# Designing a nanobody against a loop-rich site on a bacterial sugar epimerase

A surface made mostly of loops poses an awkward chemical problem. Its backbone amides and carbonyls need hydrogen-bond partners once water is displaced, while the nonpolar side chains between them call for close, greasy contact. The site on this bacterial sugar epimerase presented both, with proline, methionine and valines scattered among serines and glutamates.

Target sequence: MSGPRLIPGGLHRDARGEVRFVNDFGLEGVDRFYAVSPATVGEVRGWVGHLREAKWFFVTRGVIEVGVVRPKVWGQVSANDEIQRFRLDADHPAILEVPPGHYTGSVARTGGAILLVFSTGKMADAKTDDFRMPSVAWEISE

Starting nanobody: QVQLVESGGGLVQAGGSLRLSCAASGSIISDYDSGWYRQAPGKQRELVAAIDVSGRIVYADSVKGRFTLSRDNAKNTVYLQMNSLKPEDTAVYYCNVNRYRLYWGQGTQVTVSS

Structure prediction before any mutation:
Amino acid sequence: MSGPRLIPGGLHRDARGEVRFVNDFGLEGVDRFYAVSPATVGEVRGWVGHLREAKWFFVTRGVIEVGVVRPKVWGQVSANDEIQRFRLDADHPAILEVPPGHYTGSVARTGGAILLVFSTGKMADAKTDDFRMPSVAWEISE
Amino acid sequence: QVQLVESGGGLVQAGGSLRLSCAASGSIISDYDSGWYRQAPGKQRELVAAIDVSGRIVYADSVKGRFTLSRDNAKNTVYLQMNSLKPEDTAVYYCNVNRYRLYWGQGTQVTVSS
């Protein structure tokens, strides 16, 4: 597992409402999840990295852009670090799968956006696998 | 609204020093992550140094040991002390702050002659 990838889904809409689904995501290895409701458009949340934990990102409302970085040296910023950018849009449902060994950052592009985050690993291990970098360490814009 | 004013750029000989300042208004700078980026002509903008609200600082590989980032909360200012300057440090230097959105300064030119 070398890099992040999108698992596409779909949207069904009728008089009763909407169903967003990603049938090719079978929740394999997921131990927990949480929801993020960003307070403001344009403020970067991040960067959070994991060496053992994998994550899956799913936007249920609005638009959130996610940056994914596999730094050349863990815990450092290098000039040649590549930033992969993914636009997660509730109107085009998809799961973004992020393997271990990456930092992630996000920025809401619409108000009221909601991001679900699924992850591997037990809560007891979470504190020893929680690596932080300043939110300005890598640039998500464009 | 946050406003950022950079100062301290200029022309300096290789091996010299400069101190860049980024004064913030409209918000308390210690409440937000901030950093310095630089952009040389024809190149992508790159991180130089960043500090988070807890005071953790990271540096780009190319400037470690030569540049020092600091924050003066009383003056609401972030500083970049640049020592042992090299011609490849020539760039426009921008500060930024992540508060409500990502804000950027207008930039200050640093030119290092050989």
């Amino acid at each position: 597992m070398s890099g992040p990838r999108l698992i596409p889904g779909g949207l069904h809409r009728d008089a009763r409402g909407e169903v967003r689904f990603v049938n090719d995501f079978g929740l394999e290895g997921v131990d927990r999840f949480y929801a993020v409701s960003p307070a403001t458009v344009g403020e970067v949340r991040g960067w959070v990295g994991h060496l053992r934990e994998a994550k899956w990102f799913f936007v249920t409302r609005g638009v959130i852009e996610v940056g994914v970085v596999r730094p050349k040296v863990w815990g450092q910023v290098s000039a040649n670090d590549e930033i992969q950018r993914f636009r997660l849009d509730a109107d085009h449902p998809a799961i973004l799968e992020v393997p271990p060994g990456h930092y992630t950052g996000s920025v809401a592009r619409t108000g009221g956006a909601i991001l679900l985050v699924f992850s591997t690993g037990k809560m007891a291990d979470a504190k020893t696998d929680d690596f932080r970098m300043p939110s300005v360490a890598w640039e998500i814009s464009e | 609204q946050v406003q950022l004013v950079e100062s301290g750029g200029g022309l300096v000989q290789a091996g010299g020093s400069l101190r860049l300042s980024c004064a913030a208004s409209g918000s308390i700078i210690s409440d937000y992550d901030s950093g310095w980026y630089r952009q040389a002509p024809g190149k992508q903008r790159e991180l130089v140094a960043a500090i988070d609200v807890s005071g953790r600082i990271v540096y780009a590989d190319s400037v470690k040991g030569r540049f020092t980032l600091s924050r003066d909360n009383a003056k609401n200012t972030v500083y970049l002390q640049m020592n042992s300057l090299k011609p490849e440090d020539t760039a426009v230097y921008y500060c930024n702050v992540n508060r409500y959105r990502l804000y950027w300064g207008q930039g200050t030119q640093v030119t290092v002659s050989s």

Nothing here was measured: the structures and every statement about binding came from computation. Residues are numbered sequentially along each chain, not by an antibody scheme.

In the starting model, the nanobody's CDR2 lay against target M133 and P134, CDR1 met S135, and CDR3 followed the target's T40–V44 loop. Its framework reached V77, S78 and the stretch from V136 to E139. Each step made changes to the template, meaning the best design up to that point, and was judged against it.

## Step 1: R56→F + Y100→R

Predicted affinity increased. In CDR2, R56 had only grazed target R132, M133 and P134, whereas F56 settled against P134. Aromatic rings pair well with proline, and the change also removed a positive charge near target R132.

In CDR3, the backbone of Y100 had hydrogen-bonded to target T40 and E43, while R100 rested against T40. A backbone hydrogen bond between binder L102 and target G42 was lost. The new ring contact was a plausible source of the gain, but neither change was tested alone. Both entered the template.

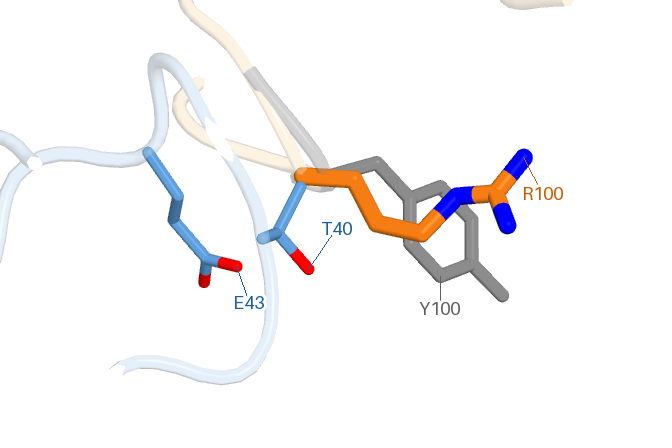
Binder Y100→R beside target T40 and E43, with the old side chain in gray, the new one in orange and target residues in blue. Only one of the repeated predictions is pictured each time, with dashes for its possible hydrogen bonds; some don't hold up in repeat predictions, and the text doesn't count them.

## Step 2: S34→W + F56→G

This pair was predicted to be harmful. Glycine at binder position 56 left only a faint touch on target P134. Despite its bulk, W34 in CDR1 engaged target V136 no more than serine had, although binder D33 gained contact with that valine. Losing the ring over P134 was a likely cost, and the template stayed as it was.

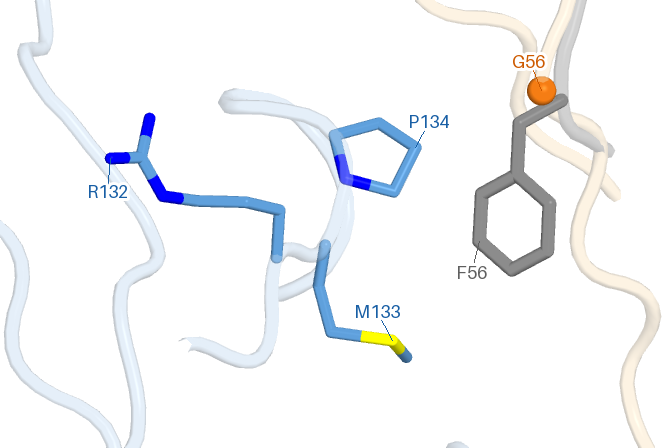
Binder F56→G near target R132, M133 and P134.

## Step 3: D33→Q + R100→T

Predicted binding was sharply reduced, and the variant could not be placed reliably on the target. In the template, binder D33 in CDR1 sat against target S135 and hydrogen-bonded to both its backbone and its side chain. Glutamine is longer and neutral, so it may have been unable to reproduce that arrangement. Binder R100, which leaned on target T40, changed too, so this step alone could not assign the blame.

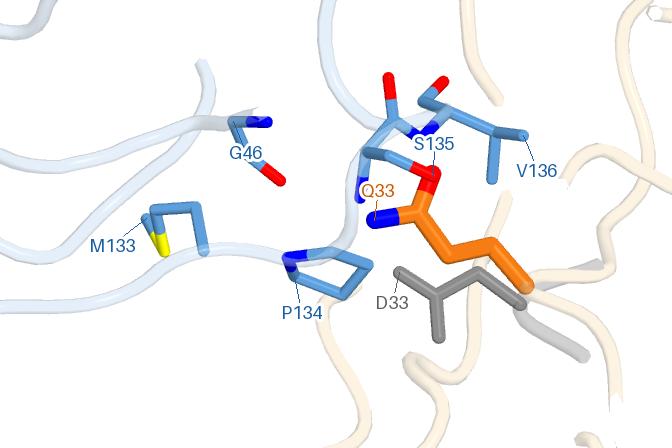
Binder D33→Q, overlaid on the template's pose, near target P134, S135 and V136.

## Step 4: S34→A + F56→V

Predicted affinity decreased. Binder A34, like serine, stayed at the fringe of target V136, and V56 made only marginal contact with target P134. Valine is hydrophobic but short and branched, and probably could not cover the proline as phenylalanine had. Neither change was kept.

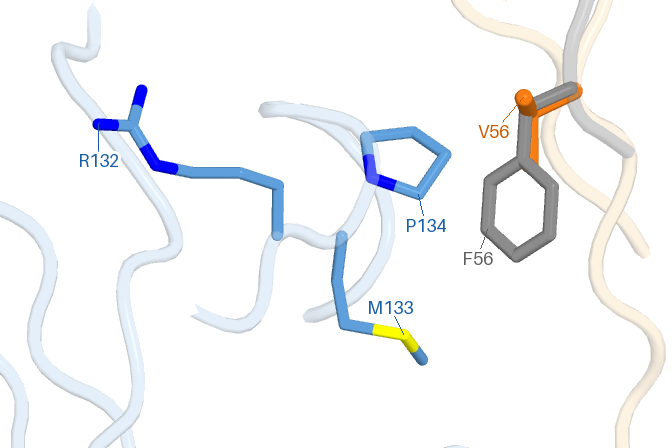
Binder F56→V beside target R132, M133 and P134.

## Step 5: V53→T

This change was predicted to be harmless, but brought no gain and was not adopted. Neither valine nor threonine at this CDR2 position made lasting contact with the target. Swapping a methyl for a hydroxyl preserved the shape in a place where polarity apparently mattered little.

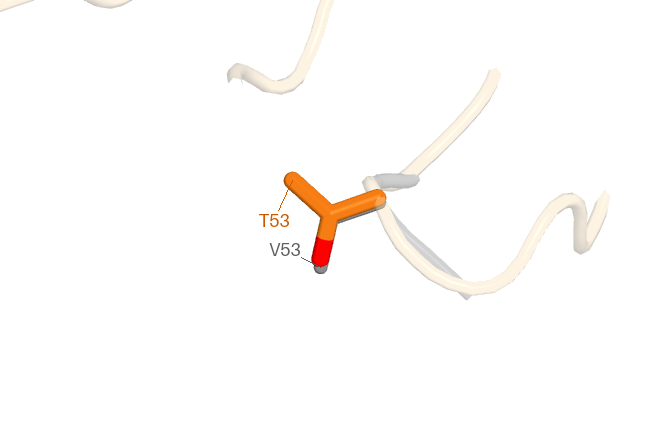
Binder V53→T, with no target residue close enough to be drawn.

## Step 6: D33→N

This single change was predicted to be severely damaging, leaving no trustworthy model of the complex. Asparagine is almost the same size as aspartate, but replaces a charged oxygen that accepts hydrogen bonds with an NH2 that donates them. Target S135 offers a backbone NH and a hydroxyl, both good donors to a carboxylate. The result suggested that the charge or acceptor pattern of binder D33 mattered, beyond its shape. Aspartate stayed.

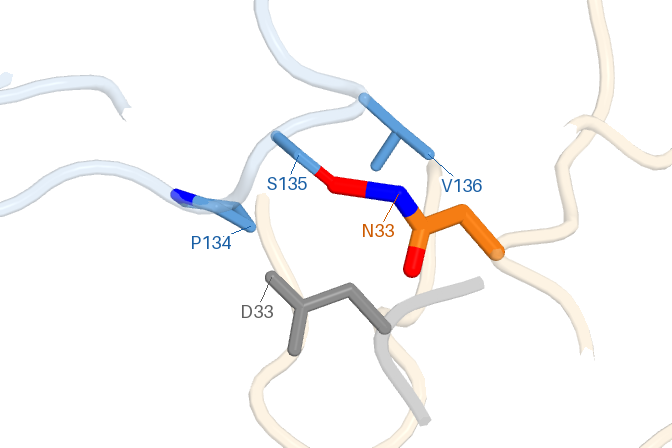
Binder D33→N next to target P134, S135 and V136.

## Step 7: I51→L + D52→I

Predicted affinity fell steeply, and no dependable binding geometry emerged. In the template, binder D52 lay against target P134, while I51 only skimmed it. A hydrophobic residue beside proline might look attractive, but branched isoleucine could have crowded the contact or altered the CDR2 turn, which aspartate often helps to shape. The two changes could not be separated, and both were dropped.

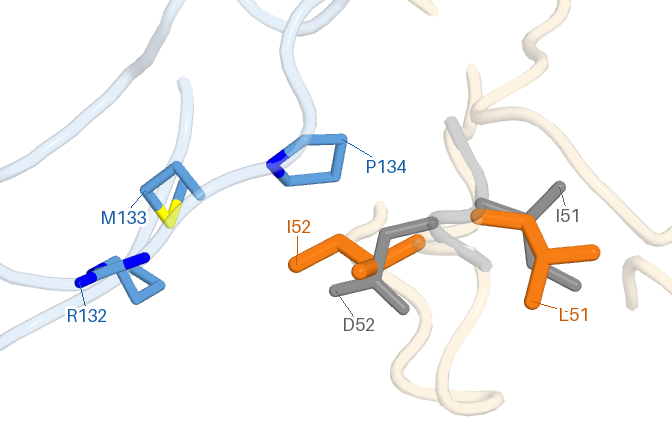
Binder I51→L + D52→I near target R132, M133 and P134.

## Step 8: D33→K + R100→K

The combination was predicted to be highly damaging, and its position on the target was left uncertain. Lysine at binder position 100 conserved the charge near target T40. At position 33 it reversed the charge and put a long hydrogen-bond donor where a short acceptor had met target S135. Given step 6, this was the likelier cause. The template was retained.

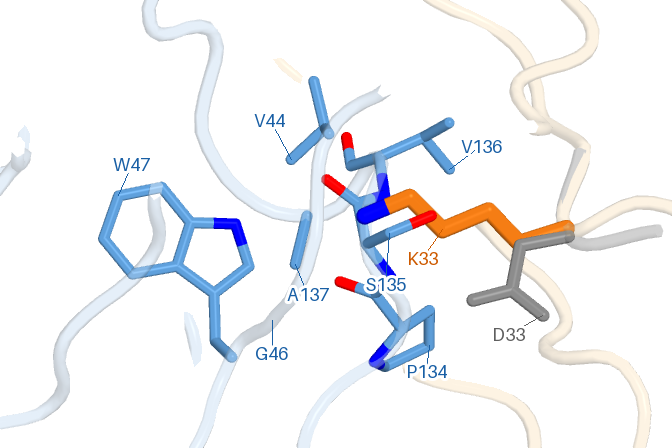
Binder D33→K, superimposed on the template's pose, among target residues including V44, P134, S135 and V136.

## Step 9: I51→M + F56→I

Predicted binding was reduced, so the pair was discarded. Binder M51 remained as peripheral to target P134 as isoleucine had been, and I56 gave up the close contact that phenylalanine made there. Together with step 4, this hinted that a branched aliphatic group was a poor stand-in for a flat ring, although both tests included a second change.

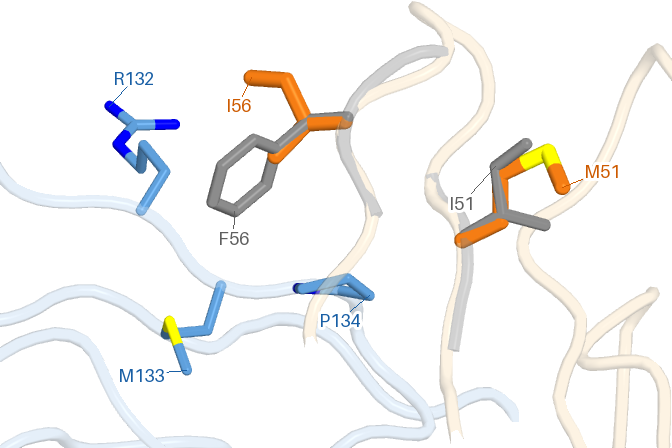
Binder I51→M + F56→I beside target R132, M133 and P134.

## Step 10: L102→I

This change was predicted to be advantageous. In CDR3, L102 had only brushed target G42 and V136, whereas I102 made firm contact with target V44. The two side chains are isomers, so the gain probably came from shape: branching closer to the backbone put nonpolar surface where the valine could meet it. I102 joined the template.

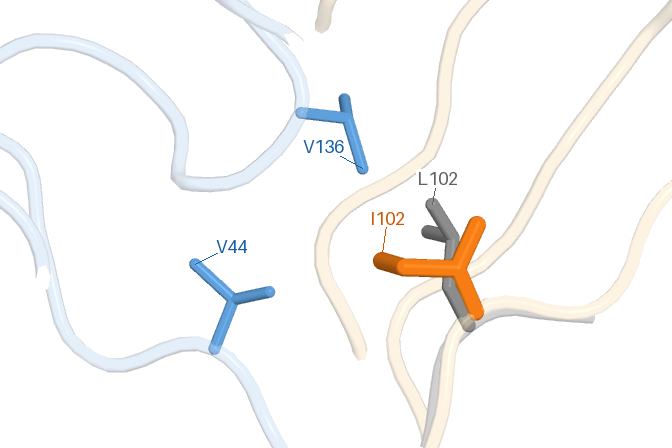
Binder L102→I near target V44 and V136.

## Step 11: D33→E + I51→R

Predicted affinity dropped drastically, with no credible docked arrangement. Glutamate kept the charge of binder D33, but its extra methylene may have pushed the carboxylate out of register with target S135. Arginine at position 51, which usually faces the nanobody's core, could also have disturbed CDR2. Either could account for the loss, and neither was carried forward.

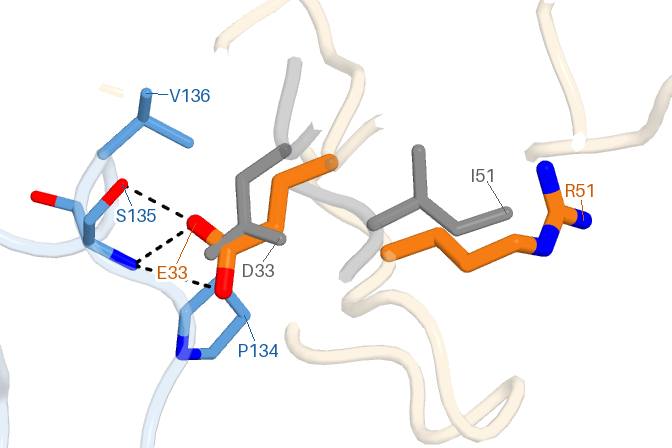
Binder D33→E + I51→R near target P134, S135 and V136.

## Step 12: R100→K

Predicted binding was essentially unchanged. In the current template, binder R100 touched target T40 and formed a backbone-to-backbone hydrogen bond with E43. Lysine preserved these contacts and added a bond from its backbone to E43, without a net benefit. The guanidinium group thus seemed dispensable, which pointed further to D33→K as the problem in step 8. R100 remained.

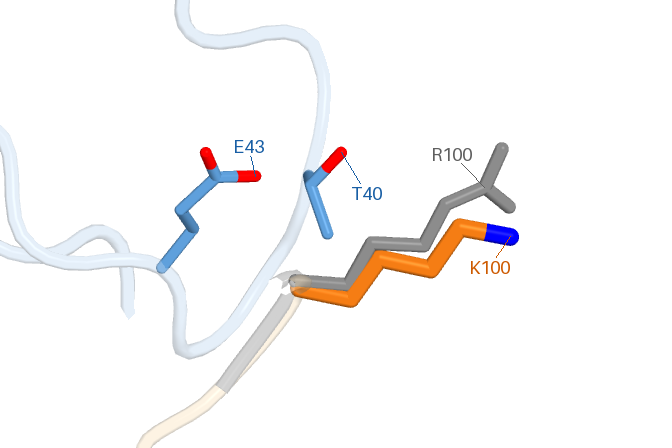
Binder R100→K beside target T40 and E43.

## Step 13: Y32→S + N96→V

The pair was predicted to be helpful. At the base of CDR3, binder N96 had pressed a polar amide against target V136, and V96 met the same residue with a purely nonpolar surface. That plausibly avoided the cost of stripping water from the amide. Binder R101 also regained contact with target G42.

Position 32 in CDR1 had no persistent target contact as either tyrosine or serine, though an indirect effect could not be excluded. Both changes entered the template.

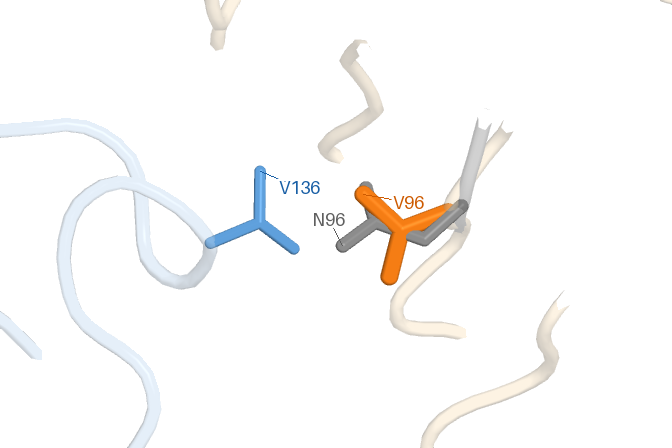
Binder N96→V against target V136.

## Step 14: S34→T + A50→G

These changes were predicted to be tolerated. Binder T34 stayed on the margin of target V136, while removing the methyl of A50 loosened contact with target P134 and V136. The contacts did not explain why that loss carried no clear penalty. With nothing gained, the template kept S34 and A50.

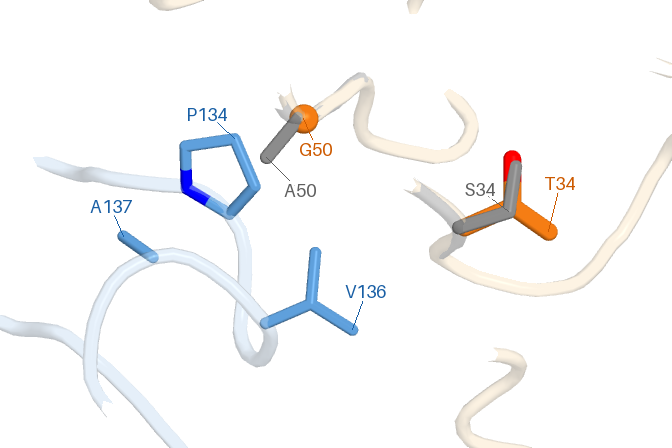
Binder S34→T + A50→G near target P134, V136 and A137.

## Step 15: N98→H

Predicted affinity held about level. Binder N98 in CDR3 bridged two parts of the site, hydrogen-bonding to the backbone of target V44 and to S135. Histidine, whose ring nitrogens can mimic an amide's donor and acceptor, maintained the bridge and lay closer against S135.

Around it, binder R100 exchanged its contacts with target T40 and E43 for a backbone bond with V44, and binder V58 reached target V77. These shifts apparently balanced out, and N98 was kept.

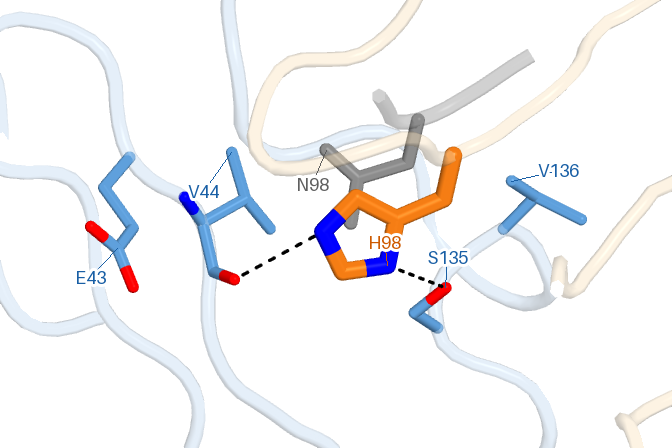
Binder N98→H among target E43, V44, S135 and V136.

## Step 16: F56→K + R100→T

This pair was predicted to be harmless, with no advantage over the template. Binder F56 had covered target M133 and P134, whereas K56 hydrogen-bonded to the backbone of R132, perhaps compensating for the lost ring. Binder T100 kept the backbone bond with target E43 and used its own backbone to bond to T40. Threonine's acceptability here made D33→Q the likelier cause in step 3. Neither change was adopted.

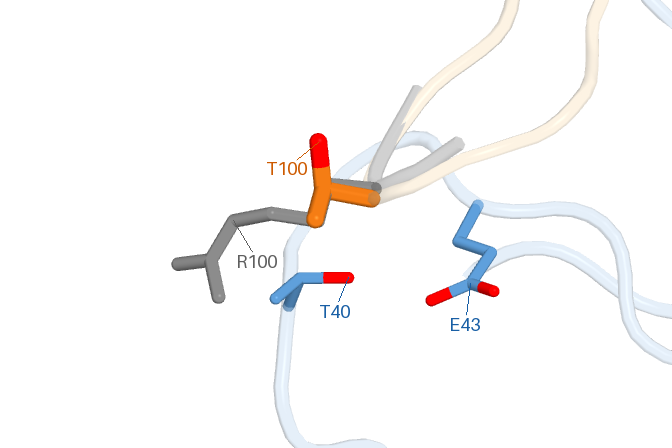
Binder R100→T beside target T40 and E43.

## Step 17: D33→S + V96→I

Predicted binding was reduced, though the complex remained well defined. Binder S33 contacted target S135 and V136 and hydrogen-bonded to their backbones, but lost the bond to the S135 side chain. A small hydroxyl may have partly substituted for the carboxylate. Binder I96 still lay against target V136, and any cost of its extra bulk could not be isolated. The template was unchanged.

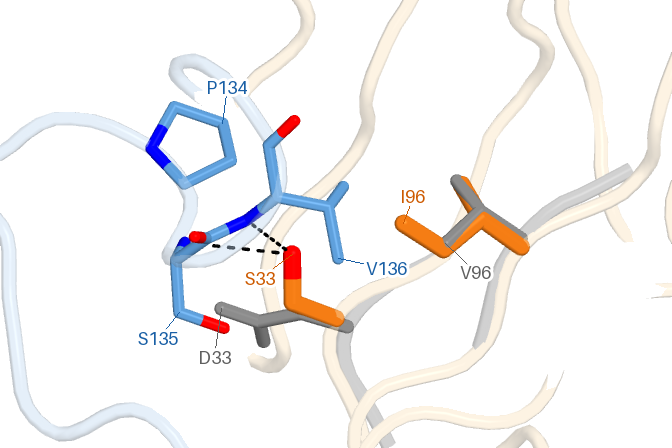
Binder D33→S + V96→I near target P134, S135 and V136.

## The final design and what this target wants

The best design came from step 13 and carried Y32→S + R56→F + N96→V + Y100→R + L102→I. Its predicted binding was greatly improved over the start, and its interface was modelled with confidence.

Final nanobody: QVQLVESGGGLVQAGGSLRLSCAASGSIISDSDSGWYRQAPGKQRELVAAIDVSGFIVYADSVKGRFTLSRDNAKNTVYLQMNSLKPEDTAVYYCVVNRRRIYWGQGTQVTVSS

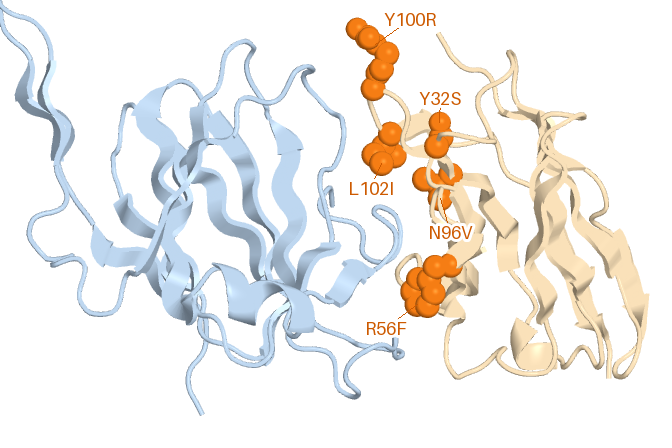
The final complex, with the target in pale blue, the nanobody in pale orange and side chains that differ from the start as orange spheres.

Above all, the predictions favored aspartate at binder position 33, facing target S135. Every variant that replaced it fared worse, and even asparagine alone was severely damaging. Binder position 98 suited a side chain able to hydrogen-bond to both target V44 and S135, whether asparagine or histidine.

Around this polar center, the models favored well-fitted nonpolar groups: binder V96 against target V136, I102 against V44, and F56 with V58 over M133 and P134. Lysine was a possible alternative at 56, while variants with glycine, valine or isoleucine there lost ground. Position 100 accepted arginine, lysine or threonine, probably because it bonded through its backbone, and position 53 tolerated threonine.

The framework contacts were never varied, but persisted in the final model: binder Y37 bonded to the backbone of target V136 and A137, L47 lay against V77 and A137, R45 formed a salt bridge with E139, and W104 rested on that same glutamate. The predictions argued for leaving D33 alone and for caution at I51 and D52, where every paired change tried was unfavorable.